User: What surface does this minibinder cover on its target, a DUF4174 domain-containing protein from Algoriphagus sanaruensis?

Target sequence: MIWMLFLLLVSFQETPQKPKDLVWKYRILIIQGRNEPKLFEETLKAEIEERKLALFWFSEGKLEKTIYPKRIDEASFLSLIEKKERWILIGLDGGKKAVGVEDPDFETLKKIIDSMPMRRLERSRNG

Starting binder sequence: NEERQALLEALIAFYDARARELLRRLAEIYEKNGGKPSVDQSPEVQRLREMIDTLIKLRDKARELAQ

Computed backbone of the complex, before any changes:
């Protein structure tokens, strides 16, 4: 009976999230490459969170760092970015908005996000 | 029960598609008005905001029921 309780506890593990679980909740930035992007600095965290931006840095096919509170299905997120791309930005609607082959720059990403209709609605909301 | 799941998935897809369509209309309004801040308070933009928010809430509810 103890092994059945263990199996039951394992079955209660949170289901790893997939990109569709973030639609309308987070914008998604996927970065791949051995070099850590300069996006995980504490000084940027507030602006990243304000823009509902979830960050996922993969190195050699493995998630190395993230700004997102839940476990993810790593393969499903990796499938969103092409091998030649250094990063991809996905909007709240789940659509691909931008890609880059060079290191991501937060000021550039911020300009892209702040031009989005949903971001403009977010900023104009007095609530 | 498979019919219930199929209905919920269809509702999720409908709400997503409708919300994306309203976002396209909003982008057109912003493009036409050159992104002027005053357009944010216009009745048309406010109605779109309310409709988009409602669709997202309905979509989220349908997803909860589908789990």
């Amino acid at each position: 009976m103890i092994w059945m309780l263990f199996l039951l506890l394992v079955s209660f593990q949170e289901t790893p999230q997939k990109p569709k679980d973030l639609v309308w909740k987070y914008r998604i930035l996927i970065i791949q490459g051995r070099n850590e992007p300069k996006l995980f600095e504490e000084t940027l965290k507030a602006e990243i969170e304000e823009r509902k931006l979830a960050l996922f840095w993969f190195s050699e096919g493995k998630l190395e760092k993230t700004i997102y509170p839940k476990r993810i299905d790593e393969a499903s997120f990796l499938s969103l970015i092409e091998k030649k791309e250094r990063w991809i930005l996905i909007g709240l609607d789940g659509g691909k908005k931008a890609v880059g082959v060079e290191d991501p720059d937060f000021e550039t990403l911020k300009k892209i996000i702040d031009s989005m209709p949903m971001r403009r609605l977010e900023r104009s909301r007095n609530g | 029960n498979e019919e219930r799941q199929a209905l919920l998935e269809a509702l999720i897809a409908f709400y997503d598609a409708r919300a994306r369509e309203l976002l396209r209309r909003l982008a057109e309004i912003y493009e036409k008005n050159g992104g002027k801040p005053s357009v944010d308070q216009s009745p048309e933009v406010q109605r779109l905001r309310e409709m988009i928010d409602t669709l997202i809430k309905l979509r989220d509810k349908a997803r909860e029921l589908a789990q």

Reply: It covers two patches. One runs from target K20 to K25, including the loop residue W24, and takes in D93 from another loop. The other is a helical stretch from P117 to R125, mixing nonpolar side chains with arginines. The binder meets them with three helices and a loop. All structures and binding effects here are computed, not measured. Each variant is compared with its parent, the best design so far, and substitutions always refer to the binder.

User: What does D16->S + A27->D do? In helix 1, D16 hydrogen-bonds to target W24, and A27 grazes target P117.

Reply: The pair is predicted to diminish binding sharply. S16 only brushes W24, while D27 rests against P117. Losing the hydrogen bond may be costly, as may placing a charge beside a nonpolar ring.

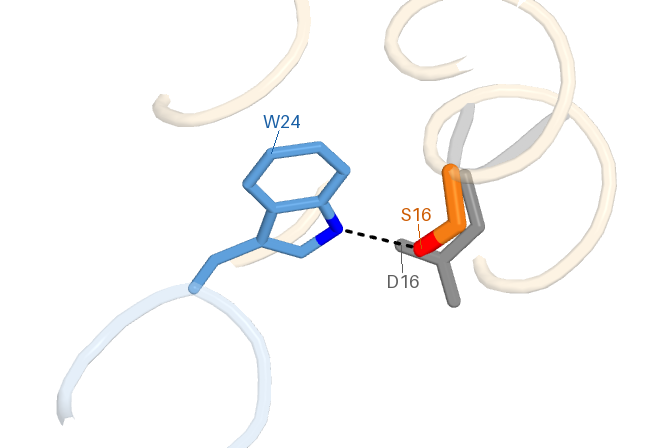
D16->S beside target W24, with the old side chain gray, the new one orange and target residues blue. Only one of the repeated predictions is pictured each time, with dashes for its possible hydrogen bonds; the text goes by what most predictions agree on, which may be fewer bonds.

User: And R20->Y + D40->I? R20 lies against target W24 and D93, hydrogen-bonding to the D93 backbone. D40, in helix 2, touches target S124 and forms a salt bridge with R120.

Reply: This is computed to be highly unfavorable, and the binder has no reliable placement. Isoleucine cannot form the salt bridge, and tyrosine lacks arginine's charge and flexibility, so both patches may suffer.

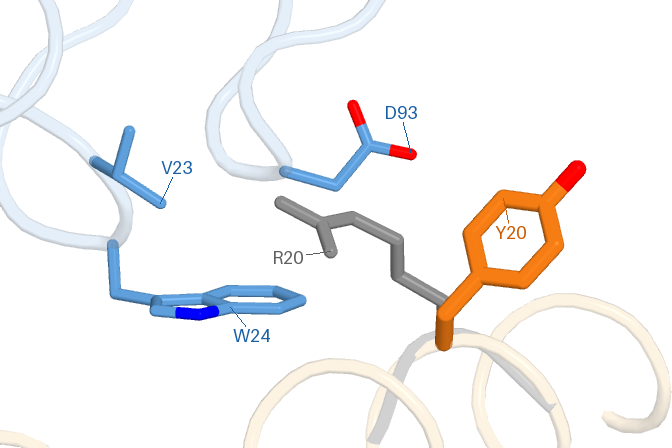
R20->Y overlaid on the parent's pose, with target V23, W24 and D93.

User: What about V39->A + V45->K? V39 in helix 2 skims target R120, and V45 in helix 3 skims target L121.

Reply: Predicted binding falls steeply, and the arrangement becomes uncertain. Such light contacts hardly explain that. The valines may support the binder's own fold, or lysine may sit poorly near leucine and arginine.

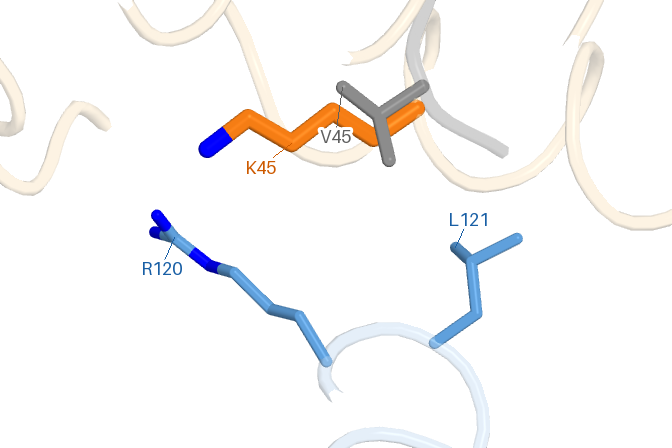
V45->K overlaid on the parent's pose, with target R120 and L121.

User: D40->W + R49->N again replaces the partner of target R120. R49, in helix 3, touches target L121, hydrogen-bonds to S124 and lies against the like-charged R125. How does it fare?

Reply: The variant is computed to be strongly unfavorable, with no dependable docking. Asparagine would remove the charge repulsion, but tryptophan gives up the salt bridge and adds bulk, which may outweigh any relief.

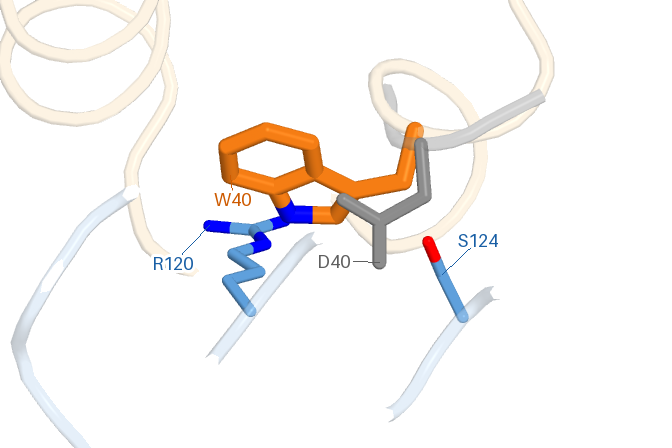
D40->W overlaid on the parent's pose, with target R120 and S124.

User: How about Y30->K + R63->M? Y30 in helix 1 rests on target P117 and R120, and R63 in helix 3 forms a salt bridge with target D21.

Reply: Together they are predicted to diminish binding greatly, leaving the complex unsettled. Lysine trades a broad ring for a positive charge near R120, and methionine cannot pair with D21. Either could be responsible.

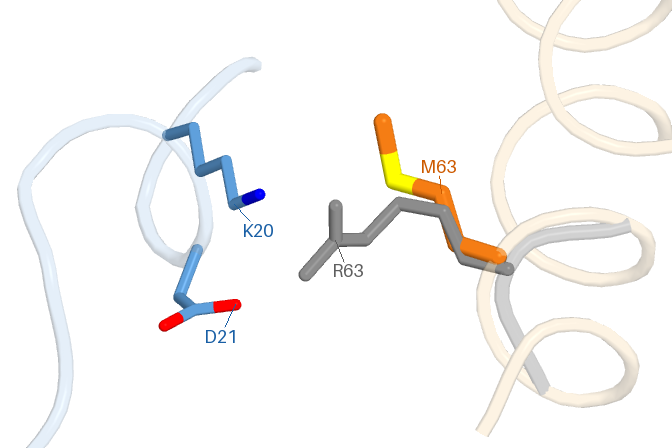
R63->M overlaid on the parent's pose, with target K20 and D21.

User: Y30->M + G35->W replaces that tyrosine along with a loop glycine that just reaches target R120. What happens?

Reply: The computed effect is very unfavorable, and no trustworthy pose emerges. Methionine may not replace the ring's flat surface, and glycine permits backbone turns that tryptophan adopts poorly.

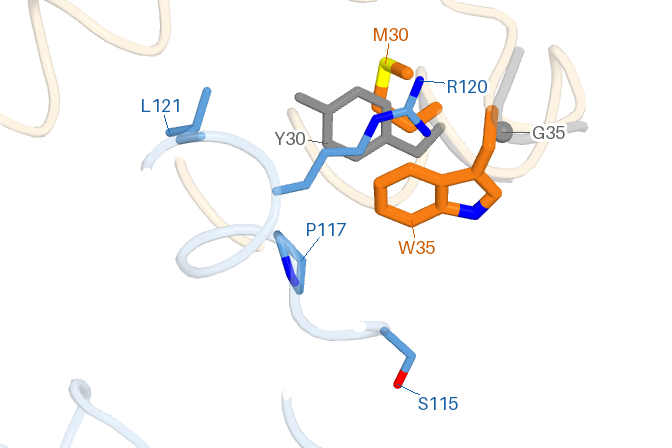
G35->W + Y30->M overlaid on the parent's pose, with target S115, P117, R120 and L121.

User: D16->W + R20->F puts aromatic rings where the parent hydrogen-bonds to target W24 and D93. What is the prediction?

Reply: It is predicted to diminish binding severely, with the binder's position left in doubt. This loop may need specific polar partners more than additional hydrophobic bulk.

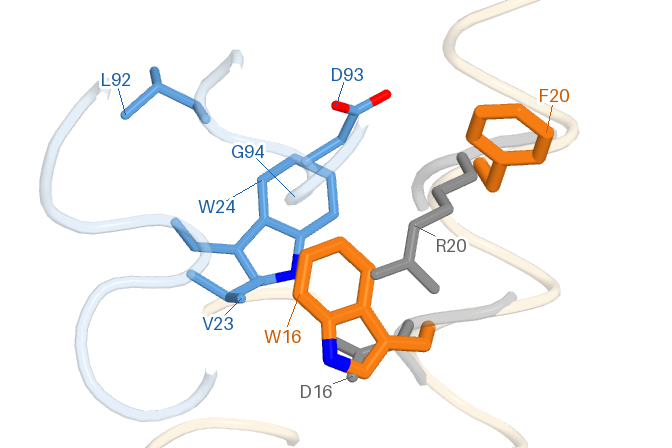
R20->F + D16->W overlaid on the parent's pose, with target V23, W24, L92, D93 and G94.

User: And D40->R + D53->M? D40 pairs with target R120, and D53 in helix 3 with target R125.

Reply: That combination is computed to be deeply unfavorable and yields no clear docking. Neither salt bridge can survive, and R40 would face another positive charge. Every variant so far lacking D40 loses its pose, though each carries a second substitution.

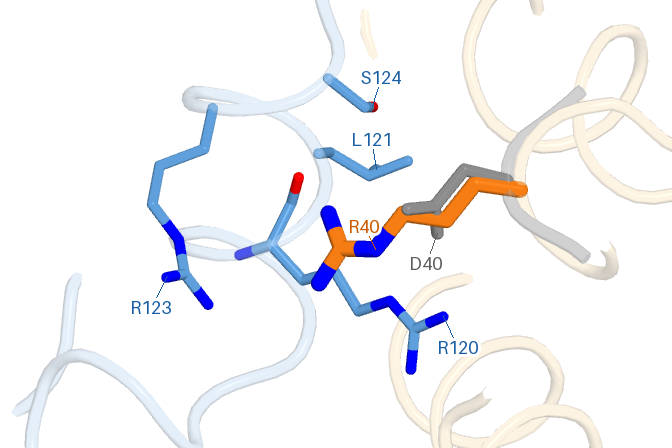
D40->R overlaid on the parent's pose, with target R120, L121, R123 and S124.

User: What of K36->D + V39->Y? The loop residue K36 hydrogen-bonds through its backbone to target R120, which V39 lightly touches.

Reply: These are predicted to diminish binding, though less drastically. D36 keeps the backbone bond, which needs no particular side chain, and Y39 finds no lasting target contact. The contacts leave the decline largely unexplained.

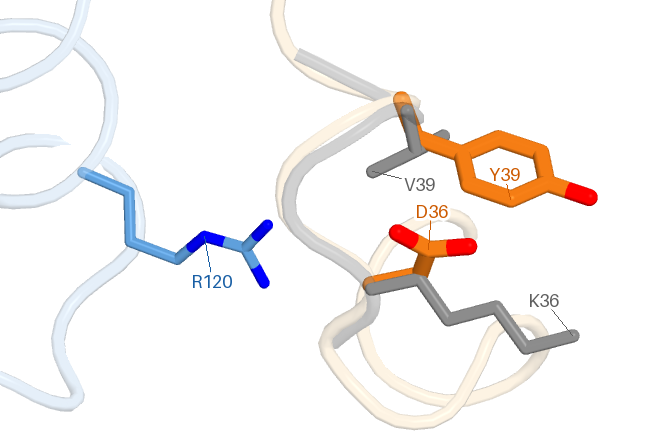
K36->D + V39->Y beside target R120.

User: D16->Y + K36->R changes the residues that hydrogen-bond to target W24 and R120. How does that go?

Reply: A large loss of binding is predicted. R36 retains the backbone bond. Y16 spreads over target V23, W24 and D93 and bonds to the D93 backbone, but the hydrogen bond to W24 disappears. Broader contact may not compensate for aspartate's bond to the tryptophan.

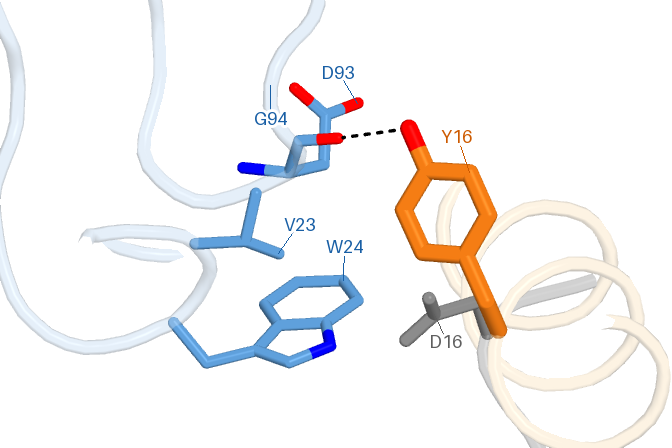
D16->Y with target V23, W24, D93 and G94.

User: What about R49->S + D53->F? R49 contacts target L121, S124 and R125, and D53 has its salt bridge with R125.

Reply: This pair is predicted to boost binding and becomes the parent. S49 still touches L121, and F53 settles against target M118, L121 and R125. Binder I52 gains contact with M118, while D40 loses S124 and R59 loses its bond to the target K20 backbone. The ring probably covers nonpolar surface that suits aspartate poorly, while serine makes room and removes repulsion with R125.

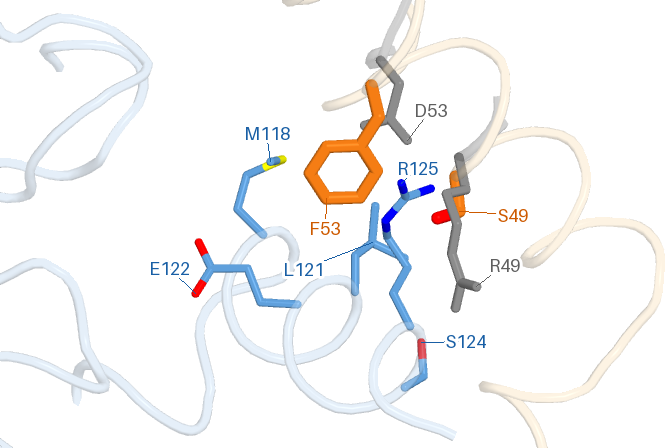
R49->S + D53->F with target M118, L121, E122, S124 and R125.

User: On that parent, what does R20->M + I56->W do? R20 contacts target W24 and D93, and I56 in helix 3 leans on W24.

Reply: It is computed to be markedly unfavorable, and the binder docks differently. M20 has no stable target contact, while W56 lies on target L121, S124 and R125. Losing arginine's hydrogen bond, crowding W24, or both may dislodge the original arrangement.

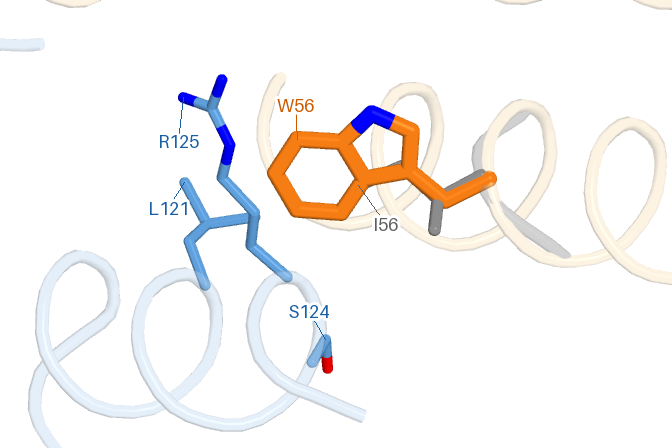
I56->W with the old binder overlaid on the new pose, beside target L121, S124 and R125.

User: And S49->A + F53->A? S49 touches target L121, and F53 spans M118, L121 and R125.

Reply: The two alanines are predicted to diminish binding. A49 touches L121 and R125, but A53 makes no persistent contact. That suggests the ring contributes, although serine's hydroxyl is removed too.

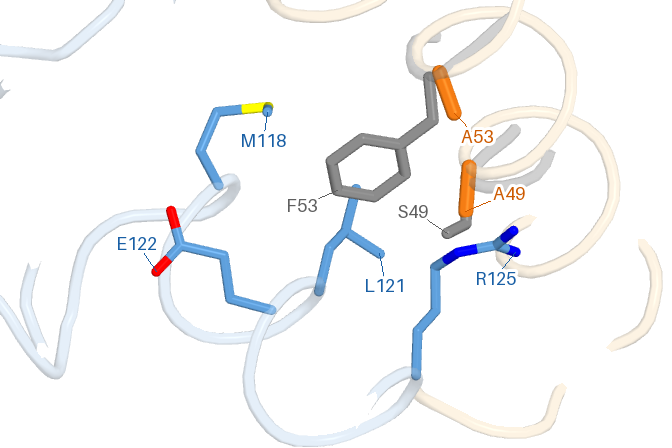
S49->A + F53->A with target M118, L121, E122 and R125.

User: A19->Y + L26->K alters helix 1, where A19 nestles against target W24 and L26 against target P117 and L121. What follows?

Reply: Computed binding drops heavily, and the model cannot place the binder with confidence. Tyrosine may be too large for alanine's space, and lysine would bring a charge onto a nonpolar patch.

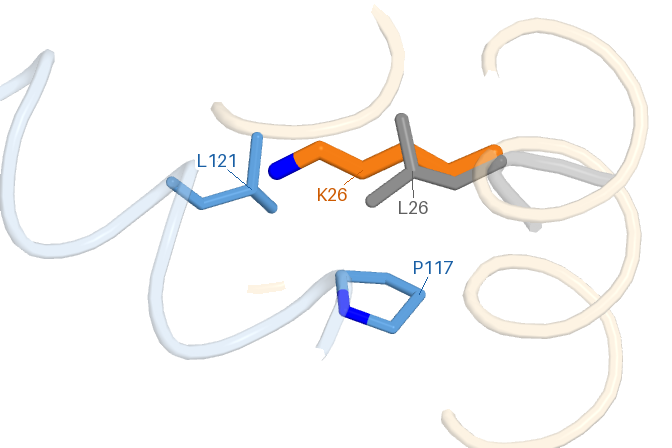
L26->K overlaid on the parent's pose, with target P117 and L121.

User: How does A19->S + R59->K compare? Both A19 and R59, in helix 3, lie against target W24.

Reply: The result is computed to be strongly unfavorable. Both new residues still touch W24, so the contacts offer little explanation. Arginine's flat end may suit the ring better than lysine's, or serine may weaken helix 1.

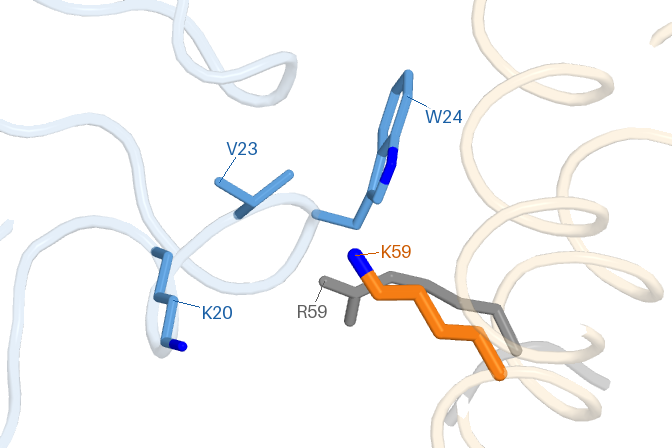
R59->K with target K20, V23 and W24.

User: What about A27->E + I56->N, at residues that graze target P117 and lean on target W24, respectively?

Reply: They are predicted to diminish binding substantially. E27 forms a salt bridge with target K97 but approaches the like-charged D93, and N56 stays on W24. Binder D40 and V45 gain contact with R120 and L121, respectively, but R20 slips off D93, L26 off P117 and F53 off M118. The added polarity may pull the interface out of alignment.

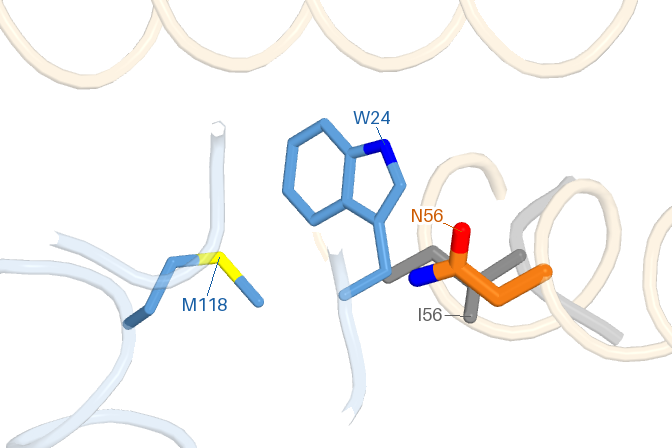
I56->N with target W24 and M118.

User: And L26->A + D60->N? L26 rests on target P117 and L121, and D60 in helix 3 forms a salt bridge with target K25.

Reply: The pair is computed to be favorable and is carried forward. A26 keeps contact with L121, and N60 lies along K25 and hydrogen-bonds to the target W24 backbone. Binder L23 and A27 now sit against P117 and Y30 reaches L121, though A19 leaves W24. The smaller side chain may let helix 1 settle closer, and asparagine's amide can donate a hydrogen bond as aspartate cannot. Their separate contributions are unknown.

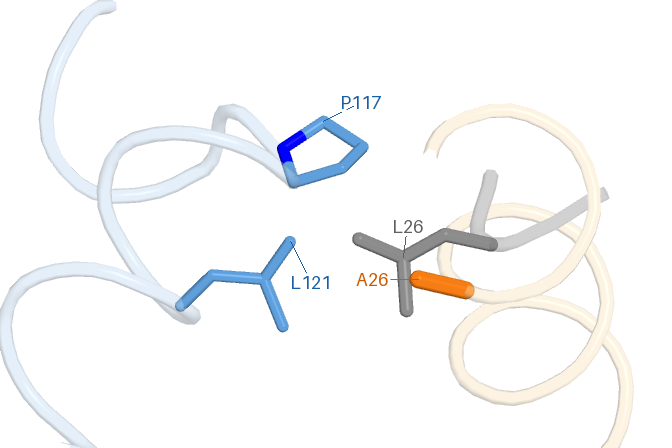
L26->A with target P117 and L121.

User: From there, what does R20->Y + V39->R do? R20 still contacts target W24 and D93, and V39 skims target R120.

Reply: It is predicted to diminish binding sharply. Y20 keeps the D93 contact and backbone bond but leaves W24, and R39 holds no consistent contact. Binder A19 regains W24 and R63 touches target K20, while G35 loses a hydrogen bond to R120 and S49 one to L121. Arginine's span across W24 and D93 may matter, or R39 may disturb the region near R120.

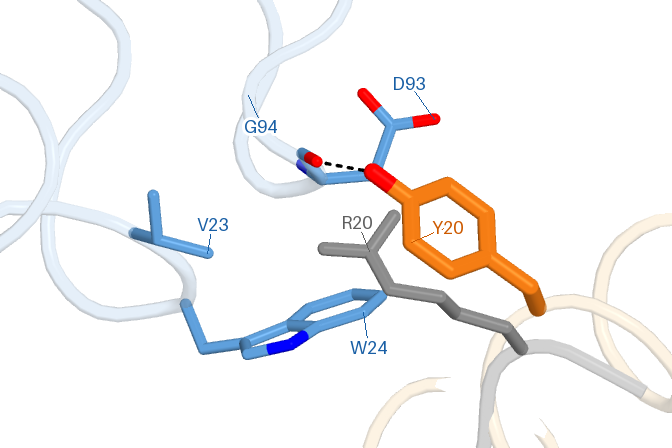
R20->Y with target V23, W24, D93 and G94.

User: What about Q41->Y + A66->L, in helices 2 and 3? Neither original residue keeps in contact with the target.

Reply: The change is computed to be highly unfavorable, with no convincing placement. Interface contacts do not account for it.

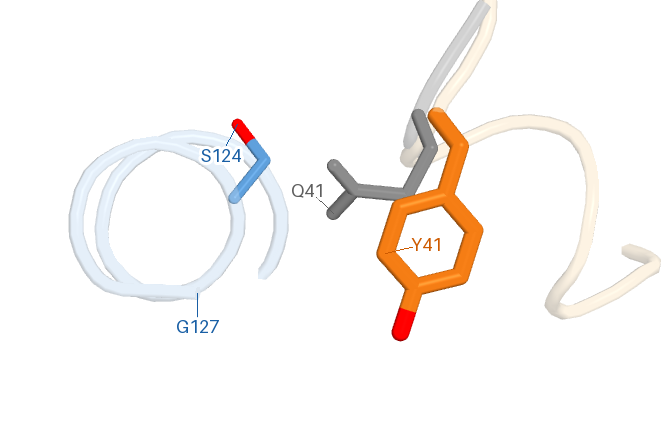
Q41->Y overlaid on the parent's pose, with target S124 and G127.

User: Which design is best overall?

Reply: The one carrying L26->A + R49->S + D53->F + D60->N. It is predicted to bind better than the start, with a confidently modelled interface.

Final binder sequence: NEERQALLEALIAFYDARARELLRRAAEIYEKNGGKPSVDQSPEVQRLSEMIFTLIKLRNKARELAQ

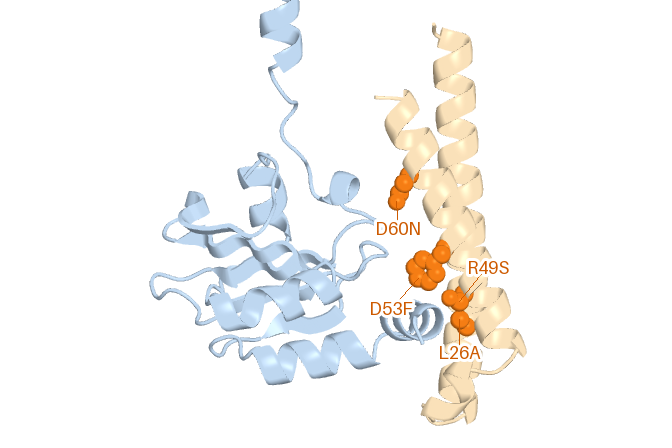
The final complex, with the target pale blue, the binder pale orange and side chains that differ from the start as orange spheres.

User: So what does this target want from a binder?

Reply: The predictions favor surrounding target W24 with both polar and nonpolar partners: aspartate at binder position 16 for a hydrogen bond, arginine at 20 to span W24 and D93, aliphatic L23 and I56, and R59 and N60 bonding to the loop's backbone. R63 pairs with target D21.

On the target's helix, they favor an aromatic F53 over M118 and L121, beside I52 and a small S49. Small A26 and A27 accompany Y30 against P117 and L121. Target R120 takes an acidic partner at 40 and backbone bonds from G35 and K36.

They disfavor bulky rings at 16, 19, 20 and 56, charges at 26 and 27, and replacing Y30, V39 or D40. Because the substitutions come in pairs, these preferences remain inferences. In these models, a salt bridge is worth trading when the variant gains close nonpolar packing or a backbone hydrogen bond.